# Engineering an antibody Fv against a bacterial DUF3467 domain-containing protein

The target, a bacterial DUF3467 domain-containing protein: MHTAYANVCNVLGSREEITLLFGTNQAWQAGSGELAVKLSQRVVLTPYTAKRLAQMLEQGVREYEQRFGDIELS

The starting Fv, numbered sequentially along each chain: VH: QVQLQESGPGLVKPSETLSLTCTVSGGSISNYNWSWIRQPPGKGLEWIGYINANGFTLYNPSLKSRVTISVDTSKKQFSLKLSSVTAADTAVYYCARLVILGGINTFDIWGQGTMVTVSS VL: QSALTQPASVSGSPGQSITISCTGTSSDVGGKHGVSWYQQHPGKAPKFMIYDDSKRPSGVSNRFSGSKSGNTASLTISGLQAEDEADYYCSSADDDYNWAFGGGTKLTVL

The predicted pose of the binder on its target:
């Protein structure tokens, strides 16, 4: 089993699939020619699995915040 | 109702960096992709790239060595930097909201565009 | 992703129907993502007209219809009117979620 670090993600889709894209943000300086994001993983889900994952993530984050304090997204 | 407005200098010198900002009003910046698209005078539309509120970016491969797109979620803004410009980069630059989910694959809301001229 | 192929121009008389083609590959137009169409009048931003190959957003006339077969999408405009004179662009994503537009088609209403 392989481990990948990601600090950026996107959720994209087609009619039949929901795709997760994961990567690392390497654009800590504005400048010419530098890549903003290095992609590391692409995971294609059925809509059913994606819905289950959304519920599991929401619960996991709630339990984390209950224990360690609110995560501020800004 | 969501509106997009481009801002930035209309004139840029060759070899310098073009820098534009798009301000999003009347809606959330989250849960969407935010794109830059350009159109040289008398020519067609060219997709530059997009960003989401998490900072995830994808760029047009033909431009990606010169492009940086960034987002400031607290100001509801996203920006374009295009380095090492030449006259070929003279165009109207648009920002647009991109929806890529559920088979909807469209730029559904556009700014009015801003002309950027690259000239000595 | 390469630009999608559209005819440079088409023309028609008021009341006629015309069709604009948009040809790509099996990895974009013929792939998993719907094709969208945009209308652009001179000096204006593009207007979103069709999504998901054939669906119209609210406020777009049913004179505009879209279809797709294989690697080619089509925009059909029936009952041509003078205000339909504009440039028309198709767009699609490829398998890597890179976006491309077609080269554009100038519609002239005679």
């Amino acid at each position: 089993m392989h481990t990948a670090y990601a600090n950026v993600c996107n959720v994209l889709g087609s009619r039949e699939e929901i795709t997760l894209l994961f990567g690392t943000n390497q654009a800590w300086q504005a400048g010419s020619g530098e890549l903003a994001v290095k992609l590391s993983q692409r995971v294609v889900l059925t809509p059913y699995t994606a819905k289950r994952l959304a519920q599991m993530l929401e619960q996991g984050v709630r339990e984390y915040e209950q224990r360690f304090g609110d995560i501020e997204l800004s | 109702q969501v509106q997009l407005q481009e801002s930035g200098p209309g004139l840029v010198k060759p070899s310098e960096t073009l820098s534009l900002t798009c301000t999003v009003s009347g809606g959330s910046i989250s849960n969407y992709n935010w794109s830059w698209i350009r159109q040289p005078p008398g020519k067609g539309l060219e997709w530059i790239g997009y960003i989401n509120a998490n900072g995830f970016t994808l760029y047009n491969p033909s431009l990606k060595s010169r492009v940086t797109i960034s987002v400031d979620t607290s100001k509801k803004q996203f920006s374009l930097k295009l380095s090492s410009v030449t006259a070929a980069d003279t165009a109207v630059y648009y920002c647009a909201r991109l929806v890529i989910l559920g088979g909807i694959n469209t730029f559904d809301i556009w700014g009015q565009g801003t002309m950027v001229t690259v000239s000595s | 992703q390469s630009a999608l192929t559209q005819p440079a121009s088409v023309s028609g008389s008021p009341g006629q129907s015309i069709t604009i083609s948009c040809t790509g590959t099996s990895s974009d137009v013929g792939g998993k993502h719907g094709v969208s169409w945009y209308q652009q009048h001179p000096g204006k931003a593009p207007k979103f007209m069709i999504y998901d190959d054939s669906k119209r957003p609210s406020g777009v006339s049913n004179r505009f219809s879209g279809s797709k077969s294989g690697n080619t999408a089509s925009l059909t405009i029936s009952g041509l009117q003078a205000e339909d004179e504009a440039d028309y662009y198709c767009s699609s994503a490829d398998d890597d979620y890179n976006w491309a537009f077609g080269g554009g088609t100038k519609l002239t209403v005679l």

All structures and outcomes here express how a structure prediction model sees the interface, and none is a laboratory measurement.

## The light-chain loops and the target strand around Asn10

The first mutant, light D53H/Y97H, is a far poorer predicted binder than the starting template. Light Asp53 originally forms a salt bridge with target Arg15, while light Tyr97 rests on target Leu12 and Thr19 and hydrogen-bonds to the latter. Histidine lacks the charge of one and the reach of the other, so either loss could matter. The mutant cannot be placed reliably on the target.

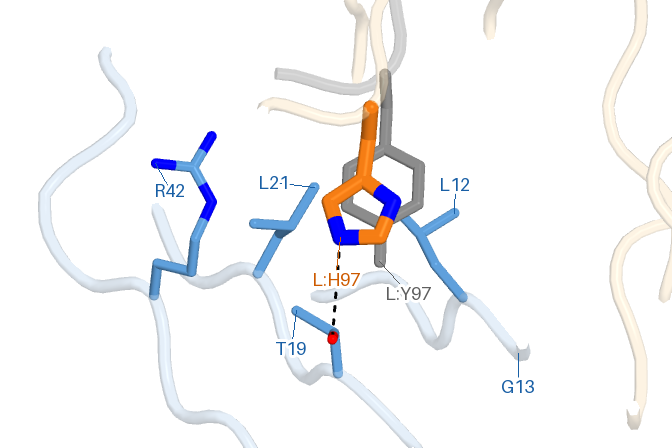
Light Y97H near target Leu12, Thr19 and Arg42, with the old side chain gray, the new one orange and target residues blue. Throughout, dashed lines are the polar contacts of just the one model drawn; the description keeps to bonds found in a majority of the models.

With heavy N52W and light D95I, computed binding goes down sharply, and no credible complex emerges. Heavy Asn52 hydrogen-bonds to target Asn10 and the backbone of target Cys9, a job that probably suits a small amide better than a bulky indole. Light Asp95 reaches target Arg42 through a backbone hydrogen bond, which isoleucine could in principle keep.

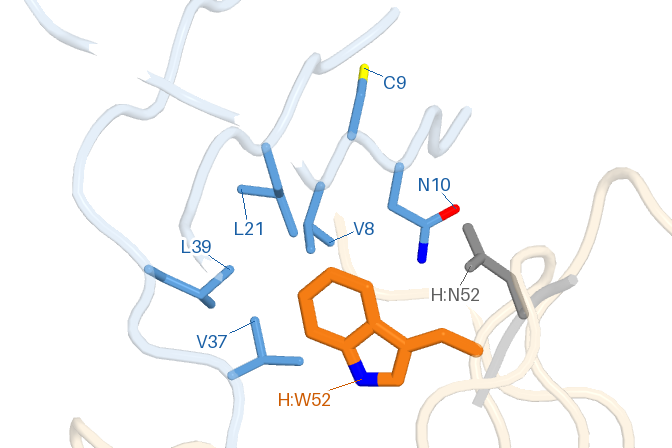
Heavy N52W beside target Val8, Cys9 and Asn10.

Heavy T57S/G103N is strongly disfavored by the calculation. Heavy Thr57 only grazes target Val37, and heavy Gly103 skims target Gly13 to Arg15. These faint contacts do not explain why the binding mode becomes uncertain, though glycine may permit a loop shape or close approach that a side chain obstructs.

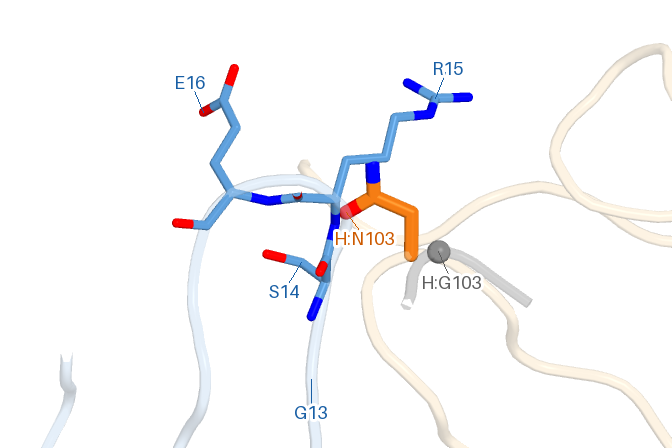
Heavy G103N, laid onto the template's pose, near target Gly13, Ser14 and Arg15.

Heavy N54T/L101I with light N98L is expected to enhance affinity. Heavy Thr54 keeps the asparagine's hydrogen bond to the backbone of target Cys9 but gives up packing against target Val8. Heavy Ile101 loses the leucine's contact with target Leu12, and light position 98 has no lasting contact before or after. The contacts do not account for the gain. All three replacements enter the template.

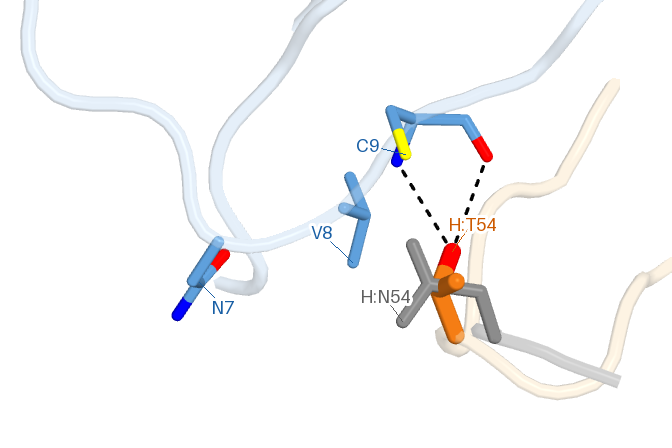
Heavy N54T next to target Asn7, Val8 and Cys9.

## The surface around target Leu12 and Leu21

Predicted binding is reduced for heavy F56H with light H33Q/Y97V. Heavy Phe56 covers target Val8, Cys9, Asn10, Leu21 and Leu39, whereas histidine reaches only Asn10 and Leu21, adding a hydrogen bond to Asn10. Light Val97 holds target Leu12 but loses Thr19, and light position 33 stays marginal. A backbone hydrogen bond between light Asp52 and target Arg15 also disappears. Less hydrophobic coverage is a plausible cause.

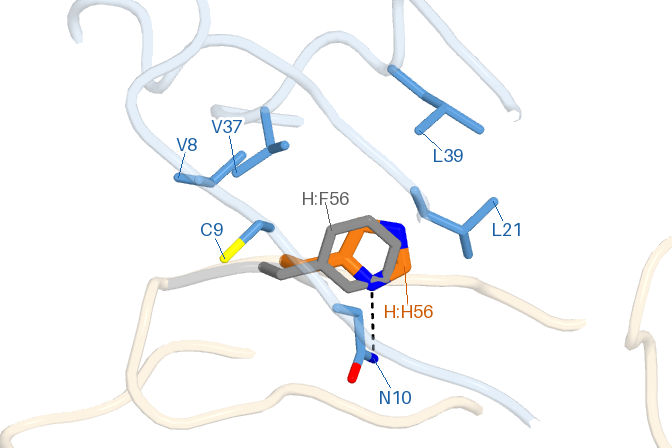
Heavy F56H among target Val8, Asn10, Leu21 and Leu39.

Heavy Y59D/I100N with light Y97P leaves predicted binding essentially unchanged, and the template stays. Heavy Asp59 loses a faint contact with target Ala36, and heavy Asn100 gives up target Leu12. Light Pro97 keeps target Leu12 but not Thr19, and light Asp52 again loses its backbone bond. New contacts may compensate: heavy Tyr50 hydrogen-bonds to target Asn10, heavy Phe56 reaches target Phe22, and heavy Gly103 pairs backbones with target Ser14.

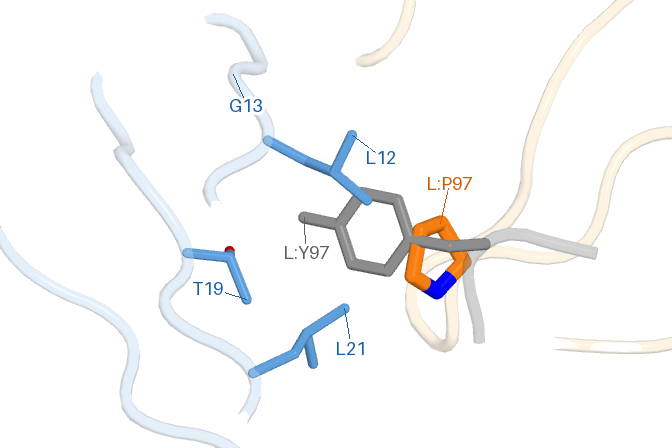
Light Y97P facing target Leu12, Thr19 and Leu21.

## The heavy-chain loops along target Val8 to Arg15

Heavy N33Y/T54N/G103M is expected to reduce affinity greatly, and its position on the target is unresolved. Tyrosine replaces the heavy Asn33 amide that hydrogen-bonds to target Asn10, and methionine adds bulk where heavy Gly103 passes target Gly13 to Arg15. Crowding at either site seems a likelier cause than the return of heavy Asn54, which bonds to target Cys9 in the starting design.

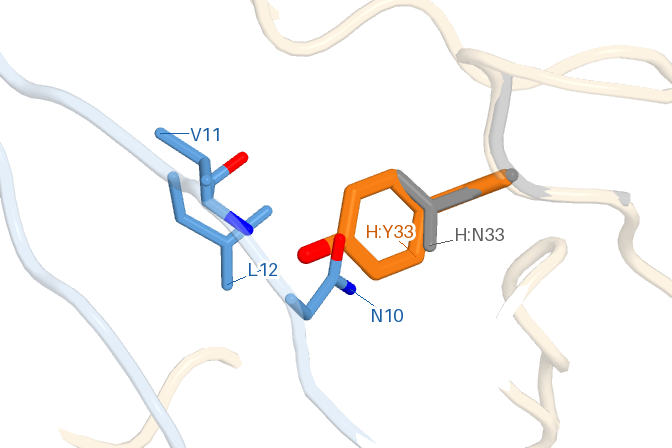
Heavy N33Y, superimposed on the template's pose, with target Asn10, Val11 and Leu12.

Combining heavy G102T/N105E with light D52Q gives a much poorer predicted binder with no dependable bound structure. Heavy Gly102 and Asn105 only brush the target's Gly13 to Arg15 stretch, while light Asp52 holds target Arg15 by a salt bridge and a backbone hydrogen bond. Glutamine removes that charge pairing, and a branched threonine may restrict the heavy CDR3 backbone.

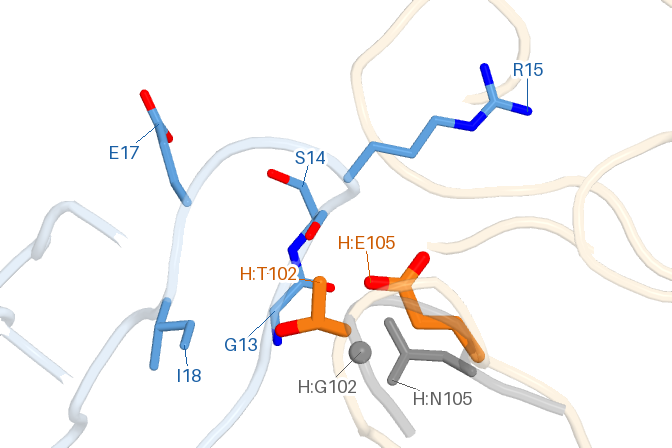
Heavy G102T/N105E, overlaid on the template's pose, near target Gly13, Ser14, Arg15 and Glu17.

For heavy F56N/L58V/Y59V, computed binding falls steeply, and the Fv finds no convincing placement. Heavy Leu58 and Tyr59 lie at the fringe, by target Leu39 and Ala36 respectively. The main suspect is therefore the loss of heavy Phe56, since a small polar asparagine is unlikely to span target Val8, Leu21 and Leu39.

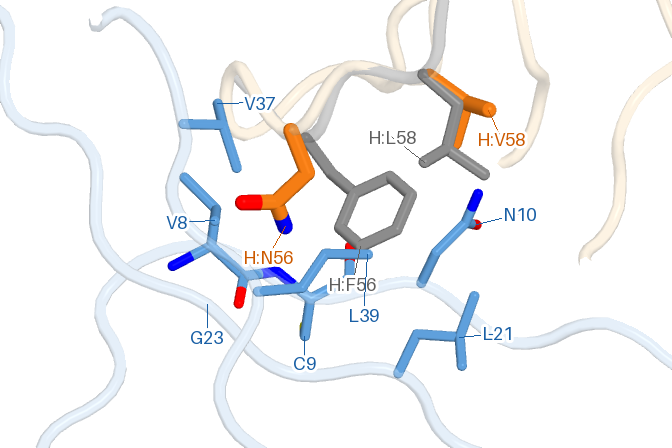
Heavy F56N/L58V, laid onto the template's pose, with target Val8, Leu21, Val37 and Leu39.

Heavy N33V alone is heavily disfavored by the calculation. Valine is similar in size to asparagine, but its side chain cannot hydrogen-bond to target Asn10, and the modelled complex becomes unreliable. With no other replacement involved, this is direct evidence that the position matters, probably through that bond.

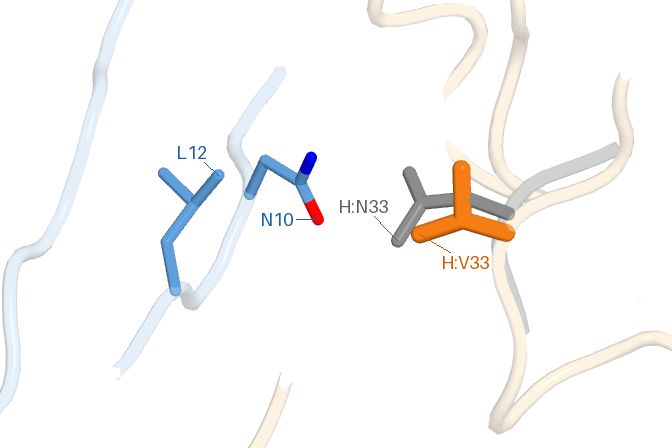
Heavy N33V beside target Asn10 and Leu12.

## Light CDR3 and the edge of heavy CDR2

With light W99L, predicted binding is improved, and this mutant becomes the template. Neither side chain touches the target consistently, so the effect is presumably indirect, perhaps through how the loops settle together. Heavy Thr54 now packs against target Cys9, heavy Ile100 moves from target Leu12 to Val11, and heavy Ile101 meets target Gly13. Light Asp52 loses both its links to target Arg15.

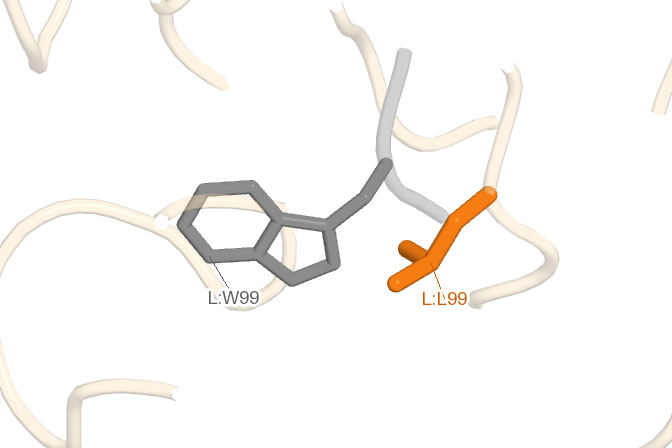
Light W99L, with no target residue near enough to be drawn.

Heavy G55L with light Y97A is expected to reduce affinity. In this template, light Tyr97 lies against target Leu12, Leu21 and Arg42 and hydrogen-bonds to Arg42, whereas alanine scarcely reaches Leu21. Heavy Leu55 gains a backbone hydrogen bond with target Asn25, which glycine only grazes.

The Fv also shifts. Light Lys32 gains packing with target Glu17, and light Asp53 and Asp96 gain salt bridges to target Arg15 and Arg42, but heavy Ile101 and Gly102 lose their hold on target Gly13. The added contacts apparently do not repay the losses.

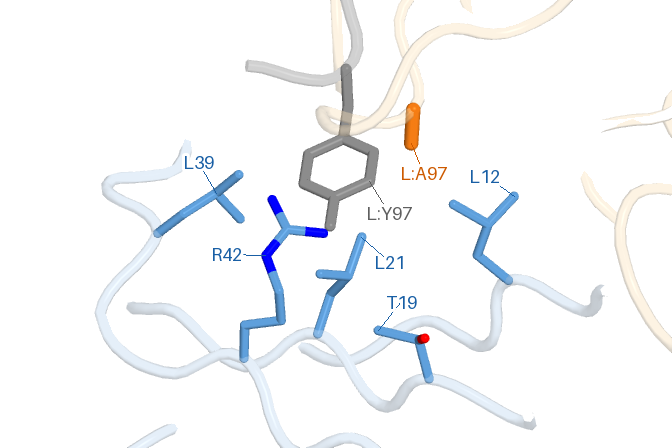
Light Y97A among target Leu12, Thr19, Leu21 and Arg42.

Computed binding goes up for heavy Y59F with light A93V, and both join the template. Heavy Tyr59 only skims target Leu35, and neither new side chain makes a persistent contact. Elsewhere, heavy Gly102 gains a backbone-to-backbone hydrogen bond with target Ser14. Heavy Thr54 moves its packing from target Cys9 to Val8, heavy Ile100 returns from target Val11 to Leu12, and heavy Ile101 leaves target Gly13. Better seating of the loops may be responsible, but neither replacement can be credited alone.

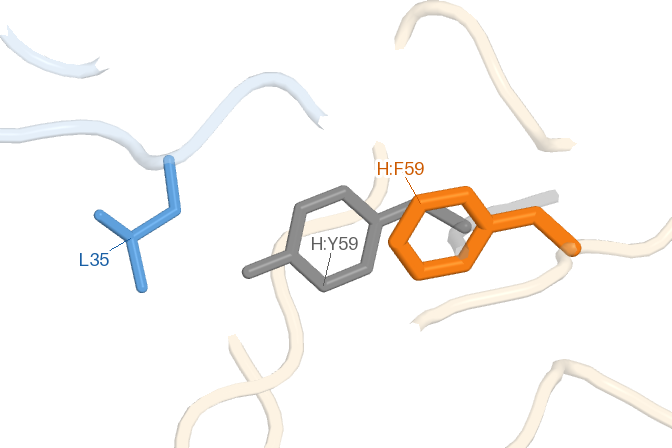
Heavy Y59F near target Leu35.

## The target's Ser14 and Arg15 loop and neighboring strands

Light D52W is a poorer predicted binder. In the current template, light Asp52 again forms a salt bridge with target Arg15, and tryptophan can only lie against that arginine. Heavy Gly102 loses its bond to target Ser14, while heavy Ile101 picks up target Val11. Charge pairing seems to suit this spot better than aromatic bulk.

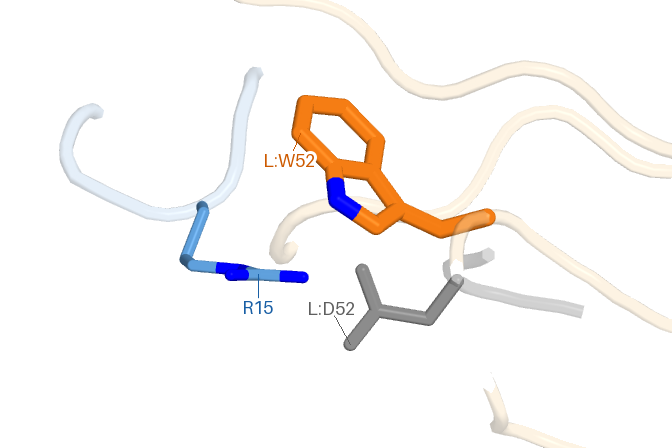
Light D52W beside target Arg15.

Predicted binding is greatly reduced by heavy T54R with light Y97L, leaving no trustworthy arrangement to inspect. Heavy Thr54 fits against target Val8 and bonds to the backbone of target Cys9, where a long, charged arginine may be hard to accommodate. Leucine keeps light position 97 hydrophobic but cannot reproduce the tyrosine's hydrogen bond to target Thr19.

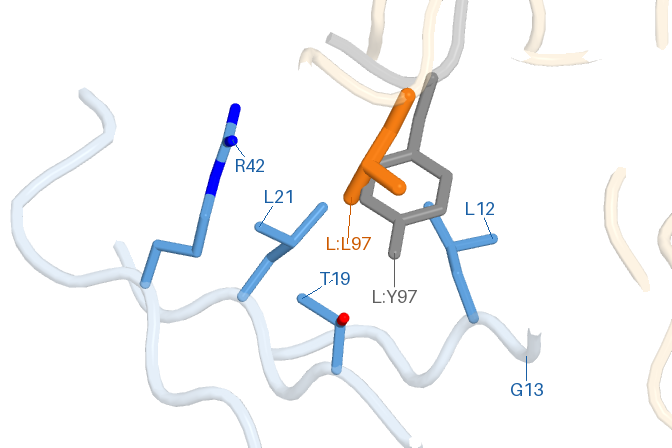
Light Y97L facing target Leu12, Thr19 and Leu21.

The pairing of heavy G55F with light Y97S is strongly disfavored by the calculation. Heavy Phe55 adds a backbone hydrogen bond with target Asn25, and heavy Tyr50 bonds to target Asn10. However, light Ser97 loses target Thr19 and hardly reaches Leu12. Heavy Thr54 also loses its packing against target Val8, while target Ser14 loses its bond to heavy Gly102 and its packing with light His33. Bulk at heavy 55, lost coverage at light 97 or both could be responsible.

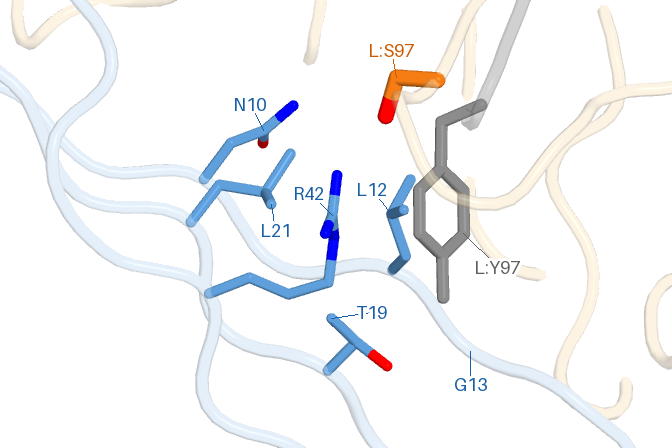
Light Y97S near target Leu12, Thr19, Leu21 and Arg42.

Heavy G102T with light H33L sends computed binding far down. Threonine loses the glycine's backbone pairing with target Ser14. Light Leu33 still touches that serine but lacks the histidine's hydrogen bond to the backbone of target Gly13. Heavy Ile100 loses its own backbone bond to target Gly13, and heavy Thr54 comes away from target Val8. Losing three hydrogen bonds to two adjacent residues probably explains much of the drop.

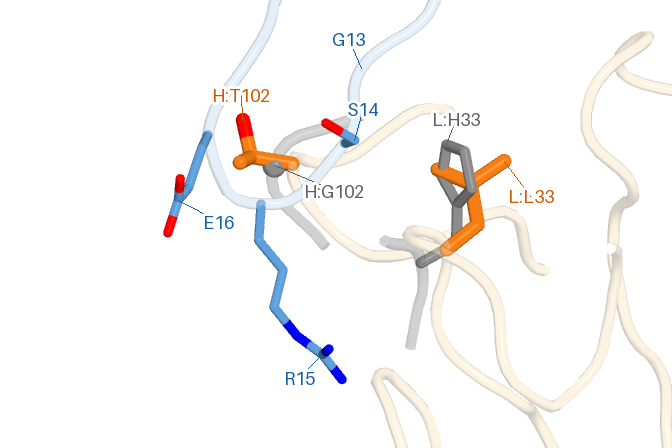
Heavy G102T and light H33L around target Gly13, Ser14 and Arg15.

Heavy N52L/T54N with light K55I is a far poorer predicted binder, with no well-defined binding mode. Light Lys55 has no stable target contact, and asparagine at heavy 54 is tolerated in the starting design. Suspicion falls on heavy Leu52, whose side chain cannot make the amide's hydrogen bonds to target Cys9 and Asn10.

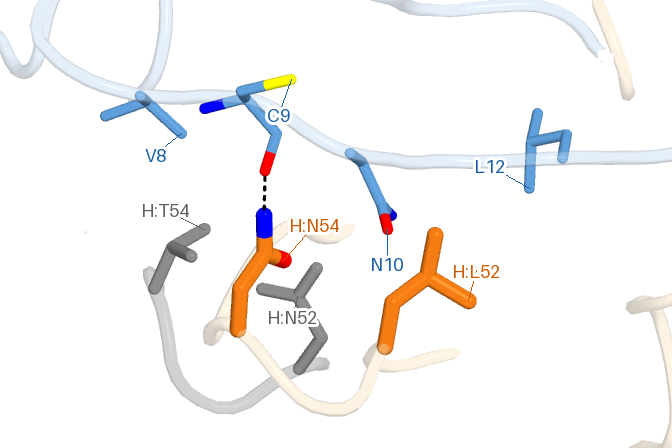
Heavy N52L/T54N beside target Val8, Cys9 and Asn10.

## The whole interface

The best design carries heavy N54T/Y59F/L101I and light A93V/N98L/W99L. It is a far better predicted binder than the start, although its modelled interface is only moderately confident.

Its sequence: VH: QVQLQESGPGLVKPSETLSLTCTVSGGSISNYNWSWIRQPPGKGLEWIGYINATGFTLFNPSLKSRVTISVDTSKKQFSLKLSSVTAADTAVYYCARLVIIGGINTFDIWGQGTMVTVSS VL: QSALTQPASVSGSPGQSITISCTGTSSDVGGKHGVSWYQQHPGKAPKFMIYDDSKRPSGVSNRFSGSKSGNTASLTISGLQAEDEADYYCSSVDDDYLLAFGGGTKLTVL

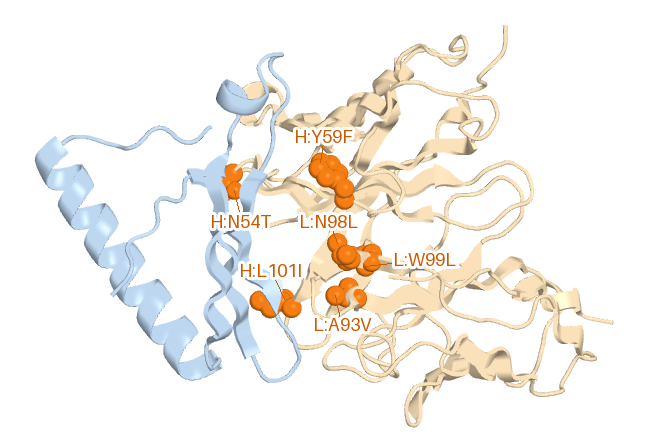
The final complex, with the target pale blue, the binder pale orange and side chains that differ from the start as orange spheres.

Along target Cys9 and Asn10, the predictions favor small hydrogen-bonding side chains: heavy Asn33, Asn52 and Thr54, with the cleanest evidence for Asn33. Beside them, they favor hydrophobic cover, with heavy Phe56 over target Val8, Leu21 and Leu39, and heavy Ile100 and light Tyr97 over target Leu12. That tyrosine is never replaced alone, and one proline-containing mutant holds level, so it appears useful without being indispensable.

At target Gly13 and Ser14, the favored arrangement is backbone pairing with a heavy CDR3 that keeps Gly102 and Gly103, assisted by light His33. Complementary charges complete the site: light Asp52 and Asp53 for target Arg15, light Lys32 for target Glu17, and light Asp96 for target Arg42.

The calculations argue against bulky or nonpolar replacements for heavy Asn33 and Asn52, larger residues at the loop glycines, polar replacements for heavy Phe56 and tryptophan at light 52, though much of this rests on combined replacements. The predicted gains come from mutants that preserve the central contacts and mostly adjust hydrophobic residues with little direct contact, as light W99L shows on its own.